Q: The target is toxin RelE2 from Methylobacterium.

Target sequence: MKLRFTRQALRQLDAVLAYIAERNPQGAPQVQAQIQTVTDLLRRYPQAGQVTTRPGIRRVVVVPDPYAVTYRIGPGEIVIRSVRHTARRPLA

Starting nanobody, numbered sequentially along the chain: QVQLVESGGALVQPGGSLRLSCAASGFTVSSANMRWYRQAPGKEREWVAGIYWISDQKSYEDSVEGRFTISRDDARNTVYLQMNSLKPEDTAVYYCTKGRYGSDDYGYGDYWGQGTQVTVSS

A model of the two together, with the target as the first chain:
């Protein structure tokens, strides 16, 4: 299944990685690998994420690090809408 | 140490094609947002194309979309810009850049190559 990020989701992903890289430069590649694993999972199992209170929006938590990915399943594709730190005030 | 070396710029006739290469060292191109910029004489540097590390998601400036294709070869640690249907307006020095985490703008990477000259004229 095809997968893409919104512009906002790409900016959020870059900000997450920048935050990590400032504190632990070796941690950023690990989070990159975790995000890649999540996107690979969603390509195979689009319905793996939890249904949220927002219609059509699903959420997957990246483990062991506290980041959440929200997404929508569209015609023939998955659209990643946000990448956020779960310790922050939740969006949904 | 991060280094970017562009090559492949040449003099070509309108309608011709070129492939630019950006050989990278000091990092893996698949782990970074990679971009091409160009600067024509007397003009400001402008973004041309980008490729994101997280998937093959690519983006293009409107005037080159459909004619230019950005790609990467992880085995060679190299980014390419395939330029087809070249026009005199494409004449510029082309630069490859590596984006930094937290860069929210197509305009600026931390690391730039020296550039390669593309000239399109009869």
């Amino acid at each position: 299944m095809k997968l893409r990020f919104t512009r906002q989701a790409l900016r959020q992903l870059d900000a997450v990685l920048a935050y990590i890289a400032e504190r632990n430069p070796q941690g950023a590649p690990q989070v990159q690998a975790q995000i890649q694993t999540v996107t690979d999972l969603l390509r195979r199992y689009p319905q793996a994420g939890q249904v949220t209170t927002r219609p059509g929006i699903r959420r997957v938590v990246v483990v062991p690090d506290p980041y959440a990915v929200t997404y929508r399943i569209g015609p023939g594709e998955i659209v990643i809408r946000s990448v956020r730190h779960t310790a922050r005030r939740p969006l949904a | 140490q991060v280094q970017l070396v562009e090559s492949g710029g040449a003099l070509v006739q309108p309608g011709g094609s070129l492939r630019l290469s950006c050989a990278a060292s000091g990092f893996t191109v698949s782990s970074a947002n990679m971009r091409w910029y160009r600067q024509a004489p007397g003009k400001e540097r402008e973004w041309v194309a980008g490729i994101y590390w997280i998937s093959d998601q690519k983006s293009y400036e409107d005037s080159v979309e459909g004619r230019f294709t950005i790609s990467r070869d992880d085995a060679r640690n190299t980014v390419y810009l395939q330029m087809n249907s070249l026009k005199p307006e494409d004449t510029a020095v082309y630069y490859c850049t590596k984006g930094r985490y937290g860069s929210d703008d197509y305009g600026y990477g931390d690391y730039w190559g020296q550039g390669t000259q593309v000239t399109v004229s009869s």

A: Every structure and binding outcome here comes from computation, and none is measured.

Q: What does Y101W/D104E do in the binder's CDR3?

A: Predicted binding is reduced. Binder Y101 lies against target L17, A18, A21 and A28 and hydrogen-bonds to Q32. Tryptophan loses that bond and the contacts with A18 and A28, while E104 gives up the aspartate's contact with target R11. Either replacement could be responsible, and the starting design remains the incumbent.

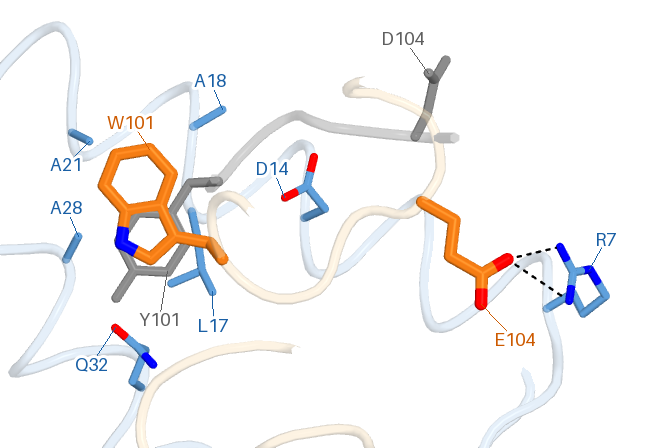
Y101W/D104E near target D14, L17, A21 and Q32, with old side chains gray, new ones orange and target residues blue. In every panel, a dashed line is a polar contact in that particular model; only those that persist from model to model count as bonds in the text.

Q: How about S55E in CDR2?

A: Computed binding goes up. The serine only grazes target R43, whereas glutamate forms a salt bridge with it, hydrogen-bonds to T39 and rests against L3 and F5. The longer side chain probably helps by reaching more of this patch. This candidate becomes the incumbent.

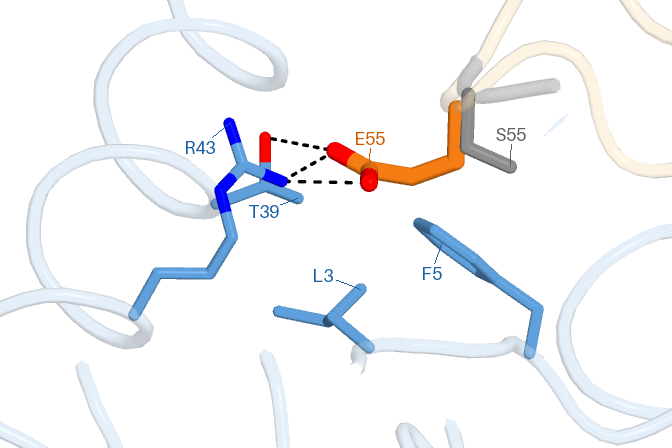
S55E beside target L3, F5, T39 and R43.

Q: What happens with W53S/Y106D?

A: It brings a large predicted loss, with no reliable bound arrangement. In the incumbent, W53 in CDR2 covers target L13, L17, Q32 and Q36, and Y106 in CDR3 hydrogen-bonds to target R7. Removing both rings plausibly sacrifices much buried surface, though their shares cannot be separated.

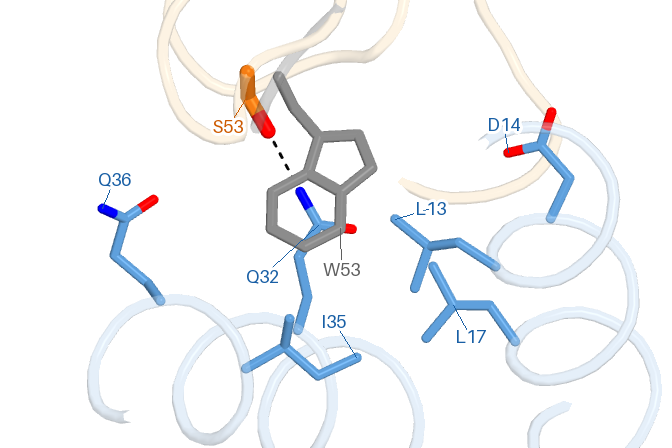
W53S among target L13, L17, Q32 and Q36.

Q: And S31E/E55A?

A: Predicted binding is essentially unchanged, so the incumbent stays. Binder position 31 in CDR1 bonds to target Q32 through its backbone, which glutamate preserves. A55 still touches target F5 but loses L3, T39 and R43, and binder I54 leaves target L13. The contacts do not explain why this costs so little, but the R43 salt bridge appears dispensable in this pairing.

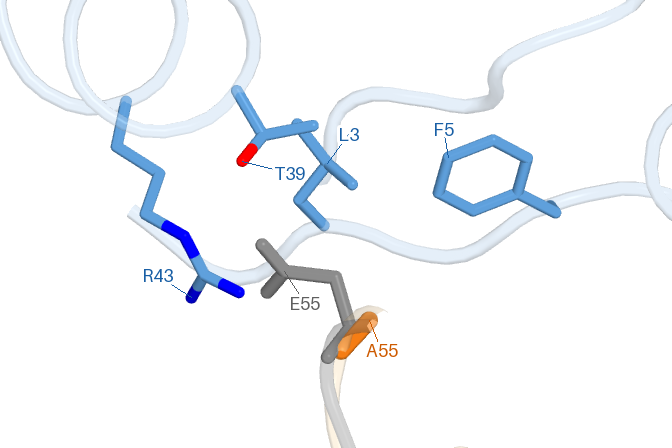
E55A with target L3, F5, T39 and R43.

Q: How does W53V/Q57R fare?

A: This candidate is predicted to bind far more weakly and cannot be placed with confidence. Valine is probably too small to span the helical surface under W53. Binder Q57 normally lies along target R4 and F5, bonding to the F5 backbone, and arginine there might be repelled by R4. Either change, or both, could matter.

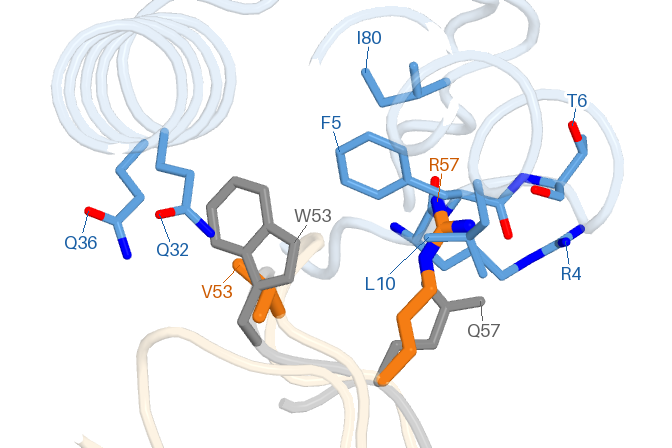
W53V/Q57R laid onto the incumbent's pose, near target R4, F5, Q32 and Q36.

Q: What about N33S/Y52L?

A: Computed binding drops sharply, leaving no dependable pose. The incumbent's N33 in CDR1 hydrogen-bonds to target D14, and its Y52 in CDR2 leans on target L10. Serine may fall short of the aspartate, and leucine may fit less well than a flat ring.

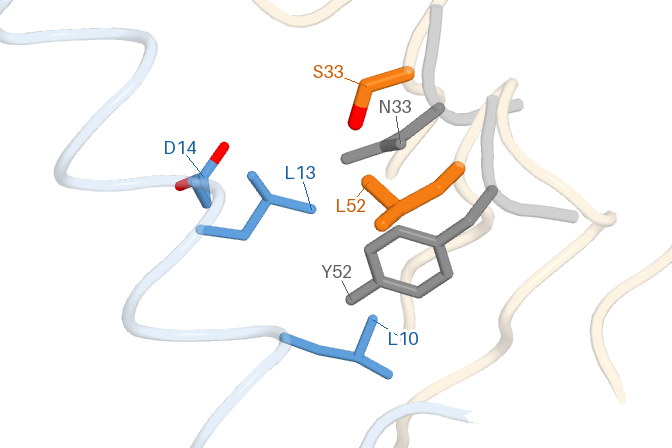
N33S/Y52L near target L10, L13 and D14.

Q: What does N33Y/I54V give?

A: It is expected to reduce affinity greatly, and its placement is uncertain. Binder I54 nestles among target F5, L13, I35 and Q36, a largely hydrophobic site that valine might underfill. Tyrosine could also crowd the spot where binder N33 meets target D14. Neither effect is isolated.

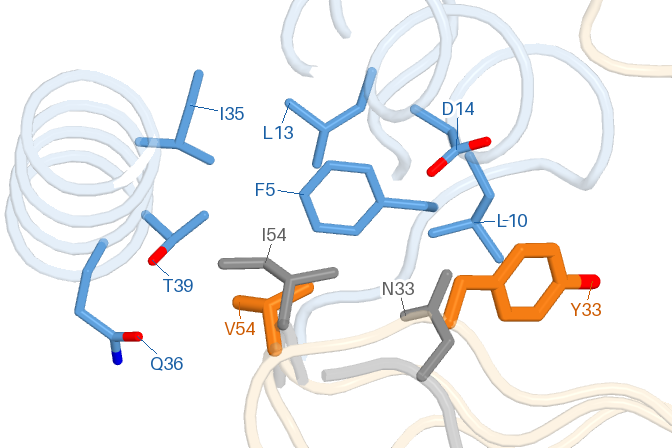
N33Y/I54V with target F5, L13, D14, I35 and Q36.

Q: How does E55W/G99S compare?

A: Predicted binding is improved, and both replacements carry forward. W55 gives up the salt bridge but spreads over target L3, T39, D40 and R43, still hydrogen-bonding to T39, as an indole's broad face and NH allow. S99 in CDR3 brushes target D14, where glycine has no lasting contact.

The binder also shifts. Its R35 pairs with target D14 and its Q57 bonds to the target L3 backbone, while its Y101 and G102 lose hydrogen bonds to target Q32 and D14, respectively. The gain belongs to the pair.

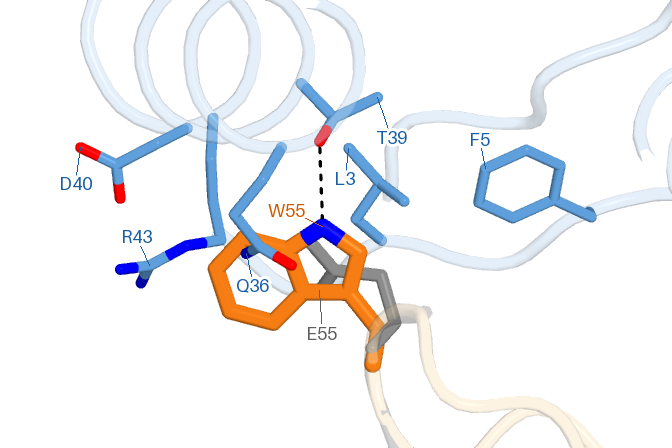
E55W beside target L3, T39, D40 and R43.

Q: What does Q57E do alone?

A: Predicted binding is greatly reduced, and no convincing complex emerges. Binder Q57 hydrogen-bonds to the backbone of target L3 and F5. Glutamate has nearly the same shape but lacks the amide's hydrogen-bond donor and adds a charge, which probably suits the exposed carbonyls of a strand poorly.

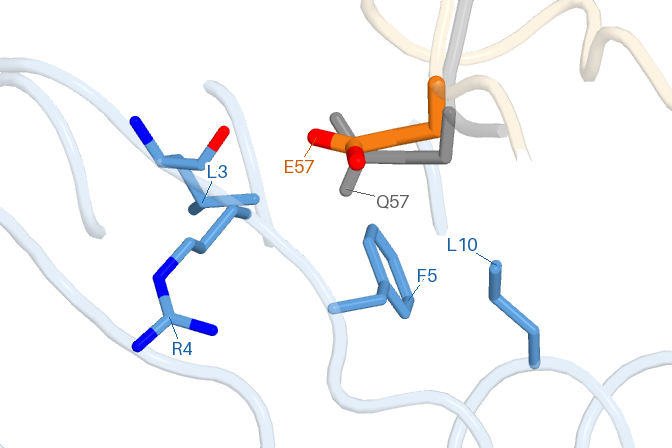
Q57E alongside target L3, R4, F5 and L10.

Q: And R35E/Y108N?

A: The predicted gain is large, making this the incumbent. Binder R35 pairs with target D14, whereas E35 forms salt bridges with target R7 and R11, a helical turn apart. In the shifted pose, framework Y37 bonds to target R7 and the binder's R100 backbone to target D14, while binder S31 and N33 lose their hydrogen bonds.

Neither residue at binder position 108 holds a steady contact. Charge matching at 35 is thus the likelier explanation, though it is not tested alone.

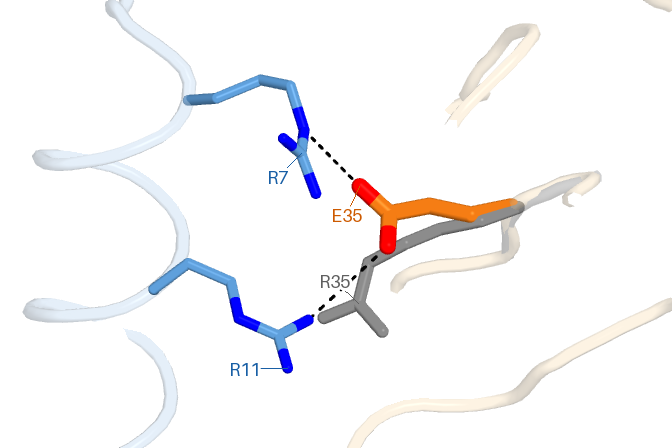
R35E with target R7 and R11, the old binder laid onto the new pose.

Q: What comes of I54F?

A: Computed binding goes down steeply, with no trustworthy pose. The incumbent's I54 fits against target F5 and Q36. Phenylalanine is also hydrophobic, so the likely difficulty is shape: a rigid, wider ring may not fit where the branched chain does.

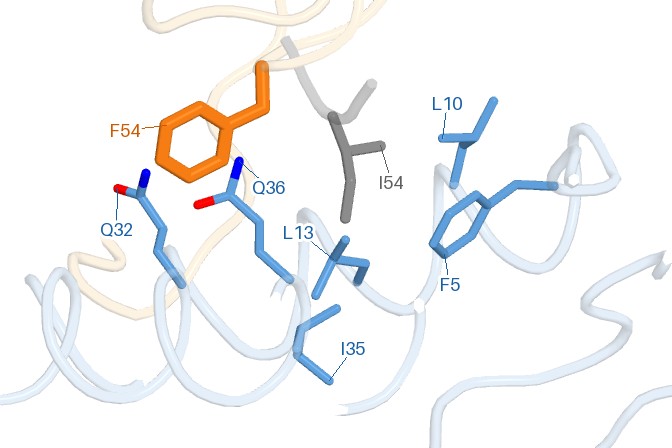
I54F laid onto the incumbent's pose, among target F5, L13, I35 and Q36.

Q: How about W53I/G107E?

A: Much weaker binding is predicted, and the binder's position is unresolved. Isoleucine keeps hydrophobic character but probably cannot match the indole's coverage of target L13, L17, Q32 and Q36. Binder G107 has no stable target contact, although replacing a glycine could disturb the shape of CDR3.

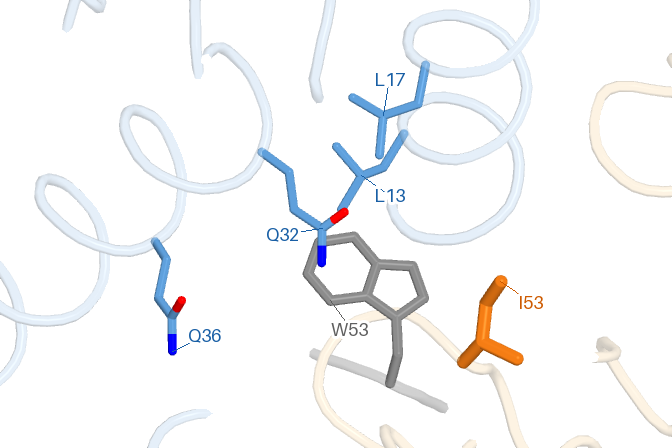
W53I near target L13, L17, Q32 and Q36.

Q: What is the effect of E35R/D110E?

A: It is expected to reduce affinity. Arginine at binder position 35 returns to target D14, the salt bridges to R7 and R11 disappear, and framework Y37 and W47 let go of target R7. E110 also loses the salt bridge that binder D110 makes with target R11. This fits a preference for acidic partners at those arginines, without showing which replacement costs more.

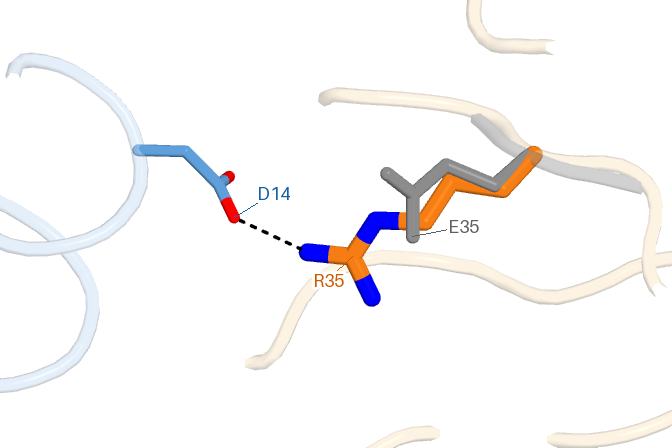
E35R with target D14, the old binder laid onto the new pose.

Q: And E35R/W55S?

A: Here the predicted loss is large. The pose moves, and neither new residue keeps a steady hold, so binder position 35 loses target R7 and R11 while position 55 loses T39 and D40. The steeper fall than with E35R/D110E suggests that W55 contributes, though the comparison does not isolate it.

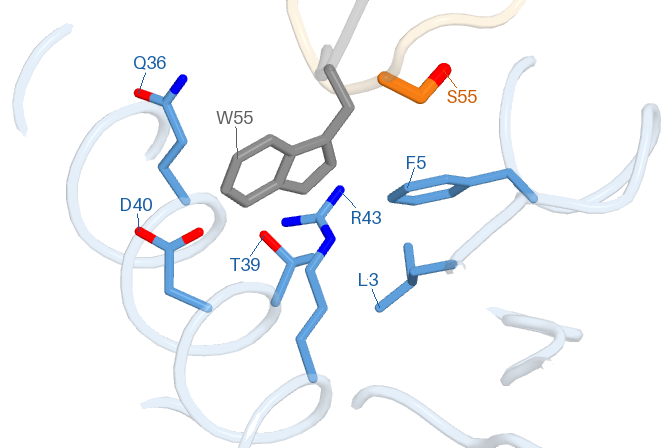
W55S beside target L3, T39, D40 and R43.

Q: What happens with E35Y/Q57I?

A: Predicted binding is strongly reduced, without a credible bound geometry. Tyrosine lacks the charge that pairs with target R7 and R11, and an isoleucine side chain cannot hydrogen-bond to the target F5 backbone. Both losses may contribute.

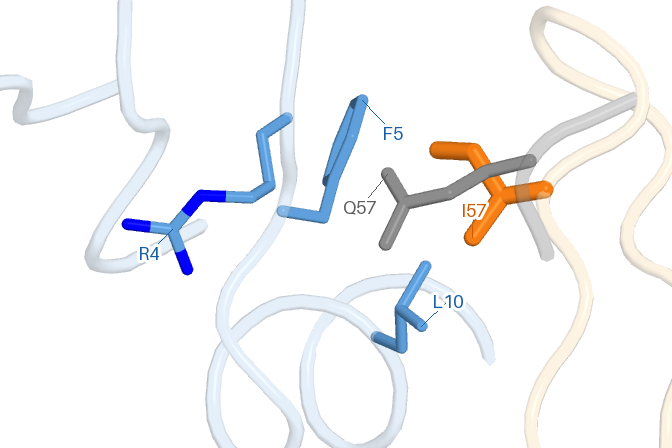
Q57I near target R4, F5 and L10.

Q: What about Q57Y?

A: This candidate is predicted to bind far more weakly. Yet Y57 keeps the contacts with target R4 and F5, including the backbone hydrogen bond, and adds L10, while binder W55 trades packing against target T39 for L3. These contacts do not explain so large a loss.

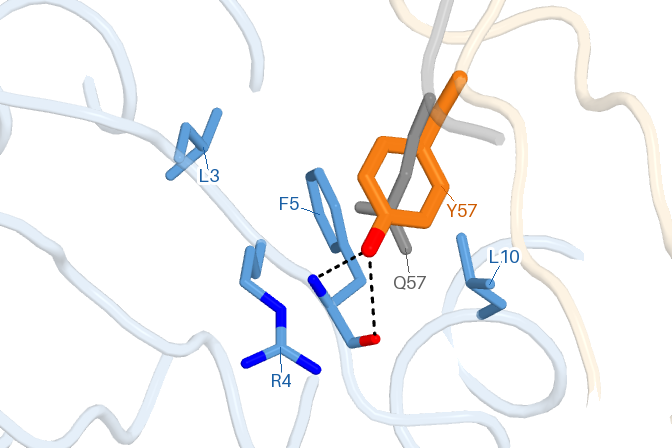
Q57Y with target L3, R4, F5 and L10.

Q: Which design comes out best overall?

A: The incumbent carrying R35E/S55W/G99S/Y108N, which has a confidently modelled interface and is predicted to bind far more tightly than the start.

Its sequence: QVQLVESGGALVQPGGSLRLSCAASGFTVSSANMEWYRQAPGKEREWVAGIYWIWDQKSYEDSVEGRFTISRDDARNTVYLQMNSLKPEDTAVYYCTKSRYGSDDYGNGDYWGQGTQVTVSS

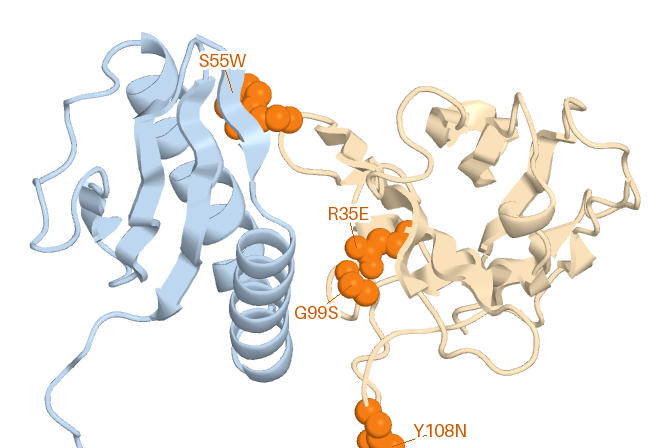
The final complex, with the target pale blue, the binder pale orange and the side chains of R35E/S55W/G99S/Y108N as orange spheres.

Q: What does this target want from a binder?

A: The predictions favor acidic side chains facing target R7 and R11, supplied by binder E35 and D110, with framework Y37 and W47 also meeting R7. Target D14 takes hydrogen bonds from binder S99 and the backbone of R100 and Y101. Along the target helices, they favor aromatic cover: binder Y52 on L10, W53 over L13 and L17, Y101 across L17 to Q32, and Y106 by A21 and E22. They also favor isoleucine at binder position 54, a broad, hydrogen-bonding tryptophan at 55 beside target T39, and glutamine at 57 against the target strand.

The clearest things to avoid, judging by single replacements, are phenylalanine at 54 and glutamate or tyrosine at 57. The predictions also disfavor shrinking W53 or restoring arginine at 35, though that evidence comes from paired replacements.